The starting design is a 76-residue helical minibinder that lies against a glutaredoxin from unclassified Candidatus Methanoperedenaceae, mainly through its second and third helices. All the complexes described here are computer models, and every binding outcome is a prediction drawn from them, not a measurement.

Target sequence: MVSVKLYSAQSCPFCAMARNFFKGAGVEFEDIDMSKDPDAAEEMVRKSGKMLIPQIEIGDTIIVGFDEEAIKRELGIDV

Starting binder: QSEEEKLRIGYEVAARIVERKREEDGYKDPLAAIFAGQSEVFNELRSLLPLSEDETFDLIDKALAMVVEEYKRQNQ

In silico complex, binder last:
């Protein structure tokens, strides 16, 4: 199974949309709350070069923002 | 507005909202406050400047990076 990580925060509407999308699609994911984990936040910025959230890491690909079509493409799903 | 003026406005808005998150909402860590405040920064910048959605995201990314660098400088 390809790994899925959601870099998120609790007060983030687009992050909530991403969570709902993954749950509705039956996709297992690691929900990383960067408002509680500064080290994860620094790692995300190091990997992507972007401060924006959410960011979604699928395998070796990082999608910045909740781009449902890009996520579907990377996961090979049609939801 | 010039690119310099847009960046100044972006930084001022981002810095103010982040500081409010730290003071009022209890986000002690600057990065935590930054991530908790992004949607408010987005909404305010879209109201102040005639920016497309993509232009607004680009400005926020730059403005938040400046806020991070300032907090790092203050904590040296």
């Amino acid at each position: 199974m390809v790994s899925v990580k959601l870099y998120s925060a609790q007060s983030c509407p687009f992050c909530a949309m991403a969570r709902n999308f993954f749950k509705g699609a039956g996709v297992e994911f690691e929900d990383i709350d960067m408002s509680k984990d500064p080290d994860a936040a620094e790692e995300m910025v190091r990997k992507s070069g972007k401060m924006l959230i959410p960011q979604i890491e699928i395998g070796d690909t990082i999608i910045v923002g909740f781009d449902e079509e890009a996520i579907k493409r990377e996961l090979g799903i049609d939801v | 507005q010039s690119e310099e003026e847009k960046l100044r406005i972006g930084y001022e808005v981002a810095a103010r909202i982040v500081e409010r998150k730290r003071e009022e909402d209890g986000y002690k860590d600057p990065l935590a406050a930054i991530f908790a405040g992004q949607s408010e920064v987005f909404n305010e910048l879209r109201s102040l400047l005639p920016l497309s959605e993509d232009e607004t995201f680009d400005l926020i990314d730059k403005a938040l990076a400046m806020v991070v660098e300032e907090y790092k400088r203050q904590n040296q």

The interface centers on a target loop made up of K50, M51, L52 and I53. From helix 2, binder F35 nestles among target M34, A41, M44, M51 and I53, while binder Q38 hydrogen bonds to the backbone of M51 and I53. From helix 3, binder F57 and I60 rest against L52, and L64 and V68 against M51. Binder D61 forms a salt bridge with K50 and a hydrogen bond to the M51 backbone. Toward the edge, binder Y27 and A32 meet target S35, D29 meets P38, and L31 lies on A41 and E42. This is the first baseline, meaning the best design so far, on which each new one is built and against which it is judged.

The first design makes the replacement F35L, and predicted affinity falls. The binder's phenylalanine spans a hydrophobic patch running from target M34 and M44 to M51 and I53, and with leucine the model finds no reliable placement for the binder. Leucine is just as nonpolar but smaller and branched, so the patch probably needs the reach and flat face of the ring.

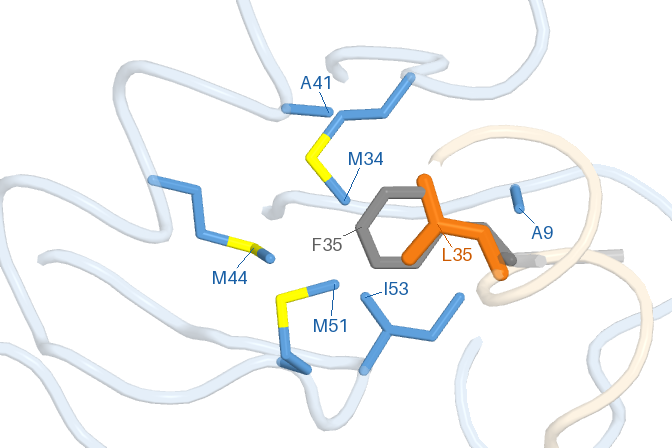
The F35L replacement near target M34, A41, M44, M51 and I53, with the old side chain in gray, the new one in orange and target residues in blue. In every panel, a dashed line is a polar contact in that particular model; the text follows the consensus of the predictions, so the two can differ.

Combining Q38R, F57R, I60T and L64N gives a design that is inferior by the score. These positions supply Q38's backbone hydrogen bonds and much of the nonpolar cover for target M51 and L52, and the variant has no well-defined binding mode. Charged and polar groups are plausibly poor partners for those greasy side chains, although no single replacement can be blamed.

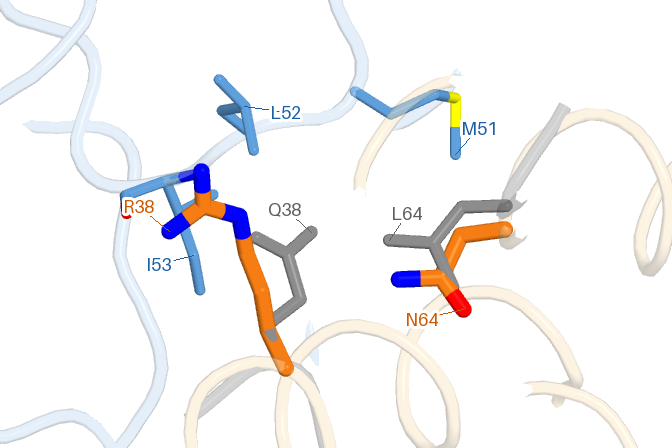
Q38R and L64N beside target M51, L52 and I53, with the variant laid onto the earlier design's pose.

With L31Y, A32L, F57N and D61S together, predicted binding is reduced. The first two add bulk where the binder meets target A41, E42 and S35. The others take away the ring against L52 and the charge that pairs with K50. Crowding on one side or lost contacts on the other could account for the uncertain docking.

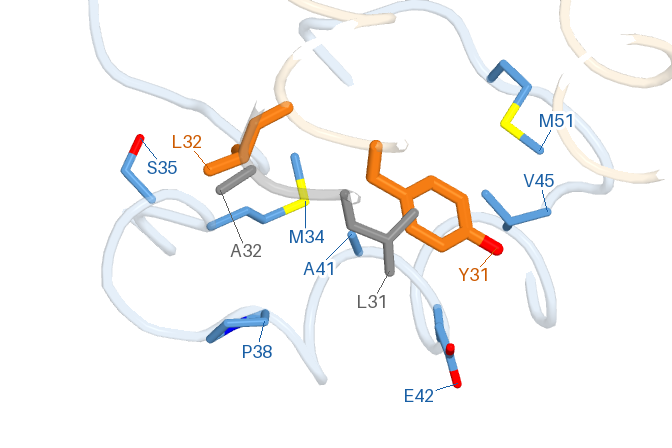
L31Y and A32L with target residues including S35, P38, A41 and E42.

I60F, tried alone, lowers predicted affinity. Binder I60 sits against target L52, and the phenylalanine version cannot be positioned with confidence. The replacement keeps the hydrophobic character, which suggests a problem of shape: there may be no room for a ring here.

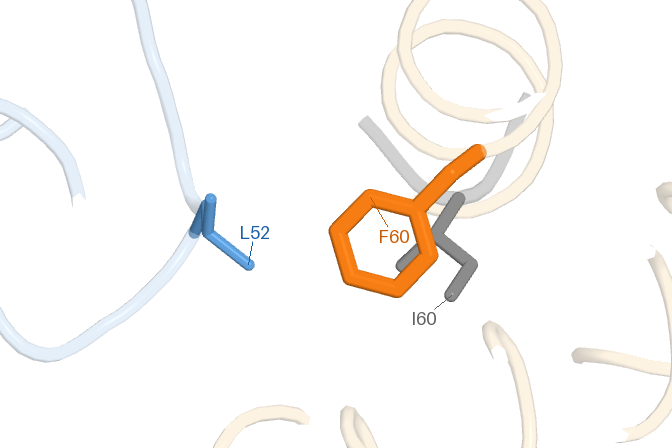
I60F next to target L52.

Next come A32V, A36T, F57M and I60P, and the result scores below the baseline. The two binder alanines, one against target S35 and the other just grazing S11, become beta-branched residues, which helices accommodate less readily. Both F57 and I60 are also changed beside L52, and the model no longer settles on a complex. A proline within helix 3 is a natural suspect because it cannot donate a helical hydrogen bond, but this design does not isolate it.

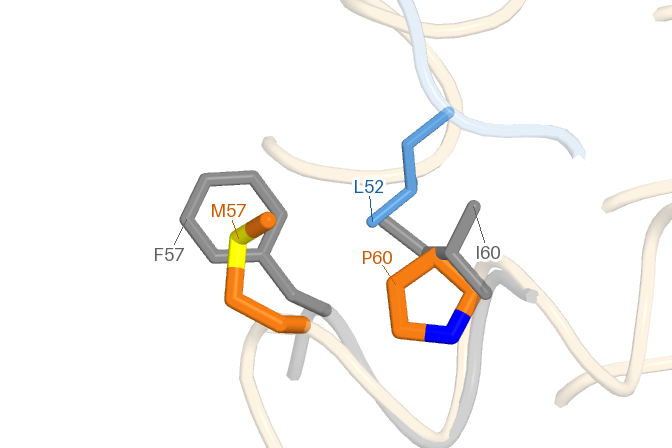
F57M and I60P near target L52, shown with the variant superimposed on the earlier pose.

The pair I34L and Q38M also reduces predicted binding. Binder I34 only brushes target M51, whereas Q38 bonds to the backbone of M51 and I53. Methionine has similar length but cannot reproduce an amide's hydrogen bonds. That is a likely reason the placement becomes unreliable, though I34L may contribute.

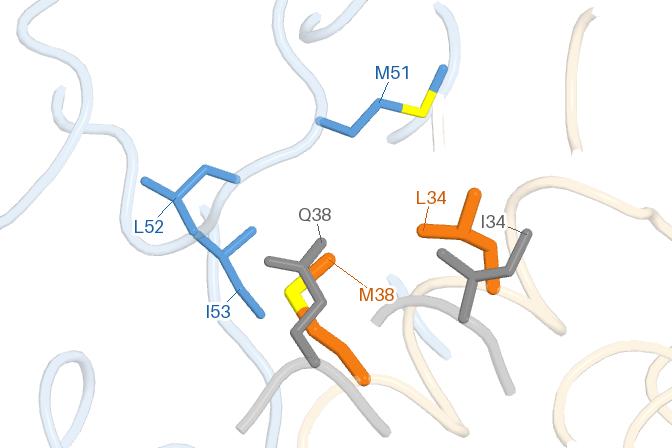
Q38M and I34L alongside target M51, L52 and I53.

With A32P and Q38E, predicted affinity rises. Binder P32 keeps the contact with target S35 and adds one with P38. It sits near the start of helix 2, where proline is much easier to accommodate than mid-helix. Binder E38 retains the hydrogen bond to the I53 backbone, loses the one to M51 and now leans on L52. Either replacement could be responsible, and both go into the new baseline.

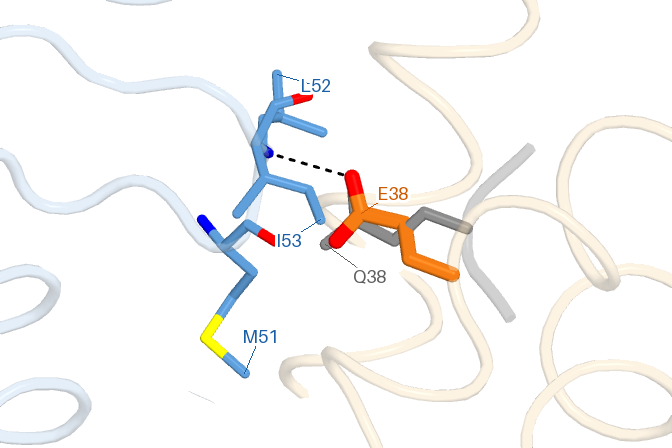
Q38E facing target M51, L52 and I53.

D61M makes predicted affinity fall sharply. In this baseline, the binder's aspartate pairs with target K50, bonds to the M51 backbone and touches L52. Methionine could supply nonpolar contact but neither polar interaction, and no convincing complex emerges. The short, charged side chain appears to help hold helix 3 on the loop.

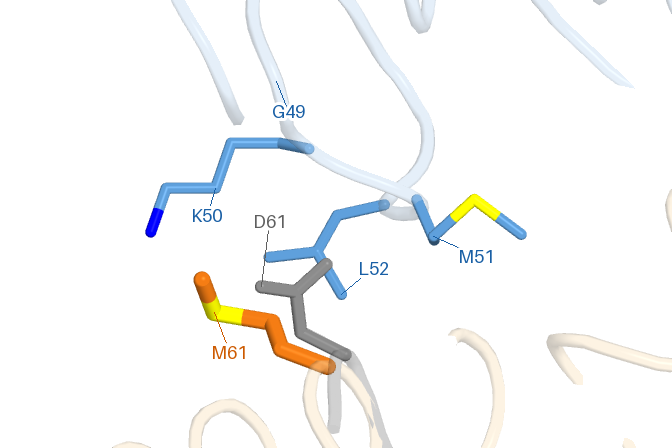
D61M near target K50, M51 and L52, with the variant overlaid on the earlier design's pose.

The replacement E53Q improves predicted binding. Binder E53 only skims target F14, while the glutamine settles against it. A neutral amide is cheaper to shield from water than a carboxylate, which may let it approach the aromatic ring more closely. Q53 is carried forward.

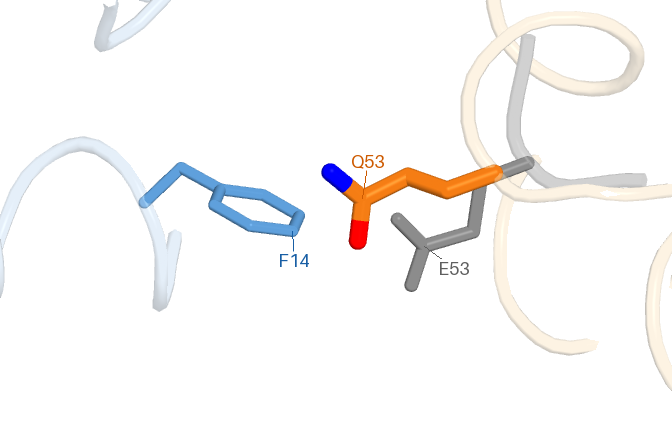
E53Q beside target F14.

A design carrying A36H is far inferior by the score. Binder A36 makes only glancing contact with target S35 at this stage, yet with histidine the binding mode is left unresolved. So slight a contact does not itself explain the loss. Possibly the alanine occupies a gap too narrow for an imidazole ring.

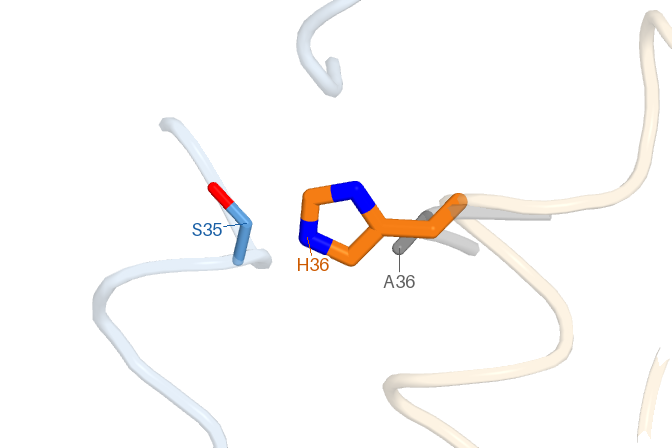
A36H next to target S35.

For D61F, predicted binding is greatly reduced. The aspartate lies against target K50 and L52 while making its salt bridge and backbone hydrogen bond, and the phenylalanine variant yields no trustworthy arrangement. A flexible hydrophobe and an aromatic one have now each cost a great deal here, which supports the idea that the polar interactions are what count.

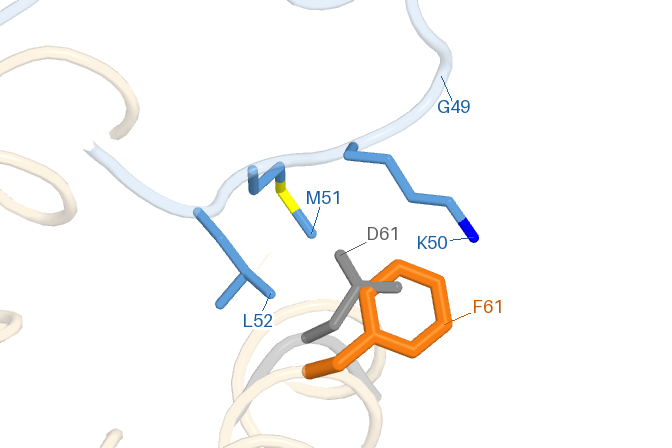
D61F with target K50, M51 and L52.

S47R leaves predicted affinity essentially unchanged. Neither the serine nor the arginine at this helix 2 position stays in contact with the target, so even a large change in size and charge has little to act on. The baseline keeps its serine.

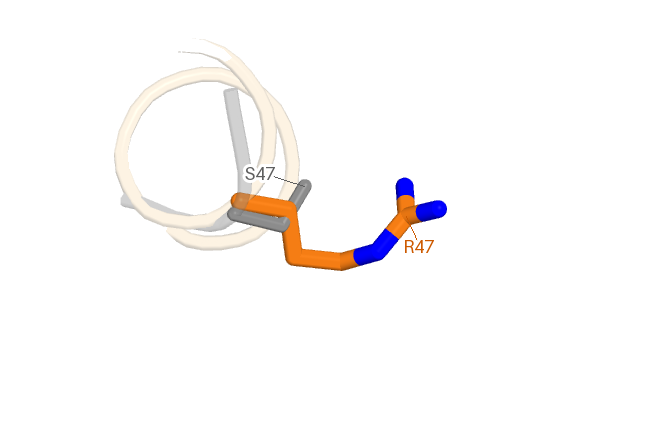
S47R on the binder, with no target residue close enough to be drawn.

Making L64Q gives a design that is superior by the score. The binder's leucine simply rests against target M51. Glutamine preserves that contact and adds a hydrogen bond to the M51 backbone, so it seems to suit both the greasy side chain and the polar main chain. Elsewhere, binder D29 regains target P38, F35 reaches L52 and A65 meets M51, suggesting a snugger fit overall. This becomes the baseline.

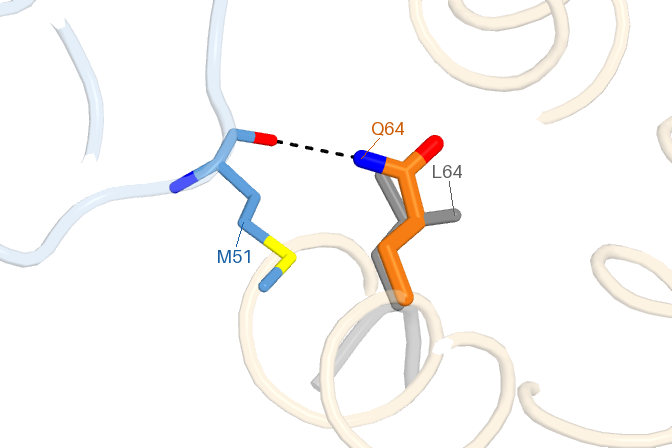
L64Q beside target M51.

When E38Q, R46M, S47R and A65N are introduced together, predicted affinity rises. Position 38 returns to its original glutamine, with the same L52 contact and I53 backbone bond that the glutamate has. Binder N65 touches target M51 as the alanine does, and positions 46 and 47 have no lasting target contact before or after. Binder I34 gains contact with M51, while L31 loses target V45 and Q53 loses F14. These shifts do not clearly explain the gain, and no one replacement can take the credit. All four are kept.

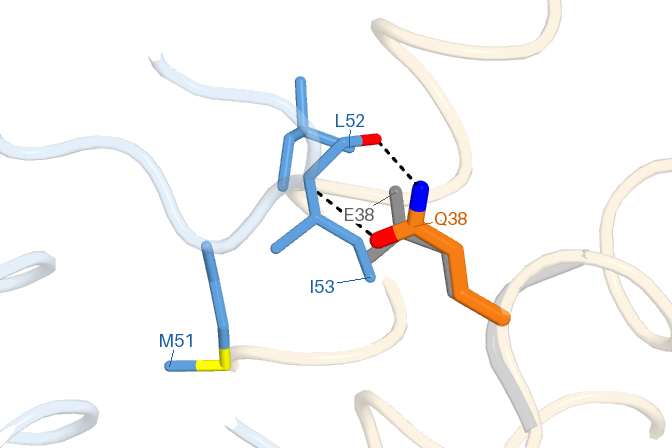
E38Q near target M51, L52 and I53.

F57W reduces predicted binding. The binder's phenylalanine lies against both target F14 and L52, whereas the tryptophan makes only marginal contact with either. Binder L31 recovers V45 and Q38 recovers its bond to the M51 backbone, but I34 slips off M51. The larger ring apparently cannot seat itself as well, and the contacts gained elsewhere do not seem to compensate.

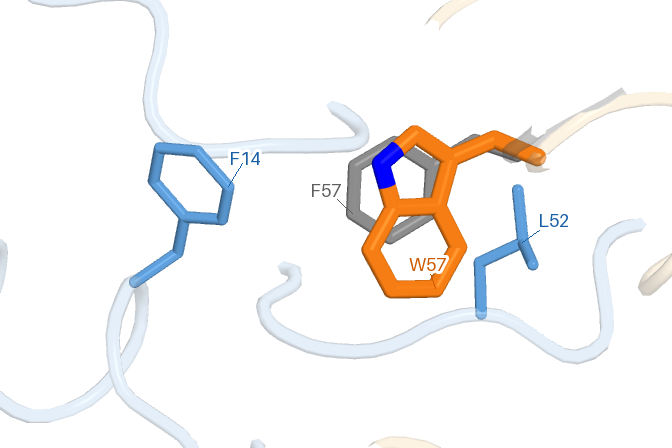
F57W with target F14 and L52.

With D29Y, F35E, N65L and V68Y, predicted affinity drops steeply. These alter the binder's contact with target P38, its contacts with M51 from helix 3, and the ring that by now reaches M34, A41, M44, V45, M51, L52 and I53. The model gives no dependable complex. Putting a carboxylate into that hydrophobic patch is the most plausible cause, though the other replacements are not tested separately.

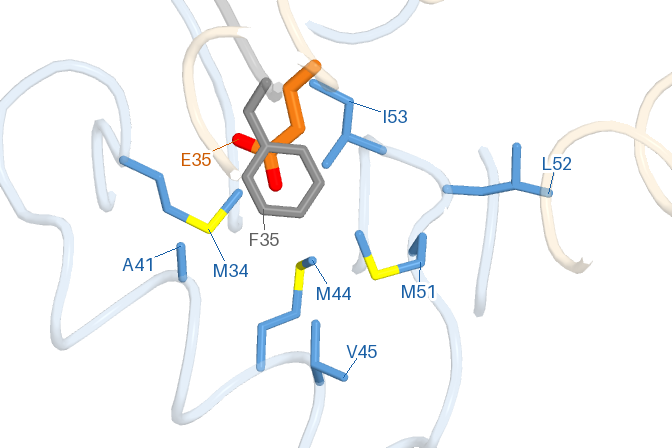
F35E among target M34, A41, M44, V45, M51, L52 and I53.

The best design overall is the baseline produced by E38Q, R46M, S47R and A65N. Relative to the start it carries A32P, R46M, S47R, E53Q, L64Q and A65N, with Q38 restored. Its predicted binding is far better than the starting design's, and its interface is modeled with confidence.

Final binder: QSEEEKLRIGYEVAARIVERKREEDGYKDPLPAIFAGQSEVFNELMRLLPLSQDETFDLIDKAQNMVVEEYKRQNQ

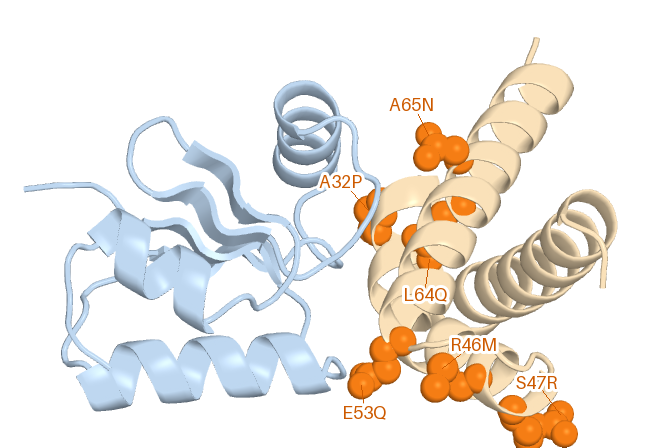
The whole final complex, with the target in pale blue, the binder in pale orange and side chains that differ from the start as orange spheres.

For this target, the predictions favor a binder that covers the nonpolar side chains around the K50 to I53 loop while hydrogen bonding to its backbone. The main hydrophobic contacts are best served by phenylalanine at binder position 35, in the patch around target M34, M44 and M51, phenylalanine at 57 against F14 and L52, and isoleucine at 60 against L52. On the polar side, the models prefer aspartate at 61 for K50 and the M51 backbone, glutamine at 64 for M51, and glutamine or glutamate at 38 for the I53 backbone.

Around this core, binder L31, I34, N65 and V68 help surround target M51, P32 fits against S35 and P38, and S39 bonds to the S11 backbone. Glutamine is favored over glutamate at 53, although its contact with F14 does not persist, and position 47 tolerates serine or arginine. The predictions argue most strongly against trading D61 for a hydrophobe or putting histidine at 36. They also disfavor shrinking F35 to leucine and enlarging the side chains at 57 or 60: at these positions, close fit appears to matter more than added hydrophobic bulk.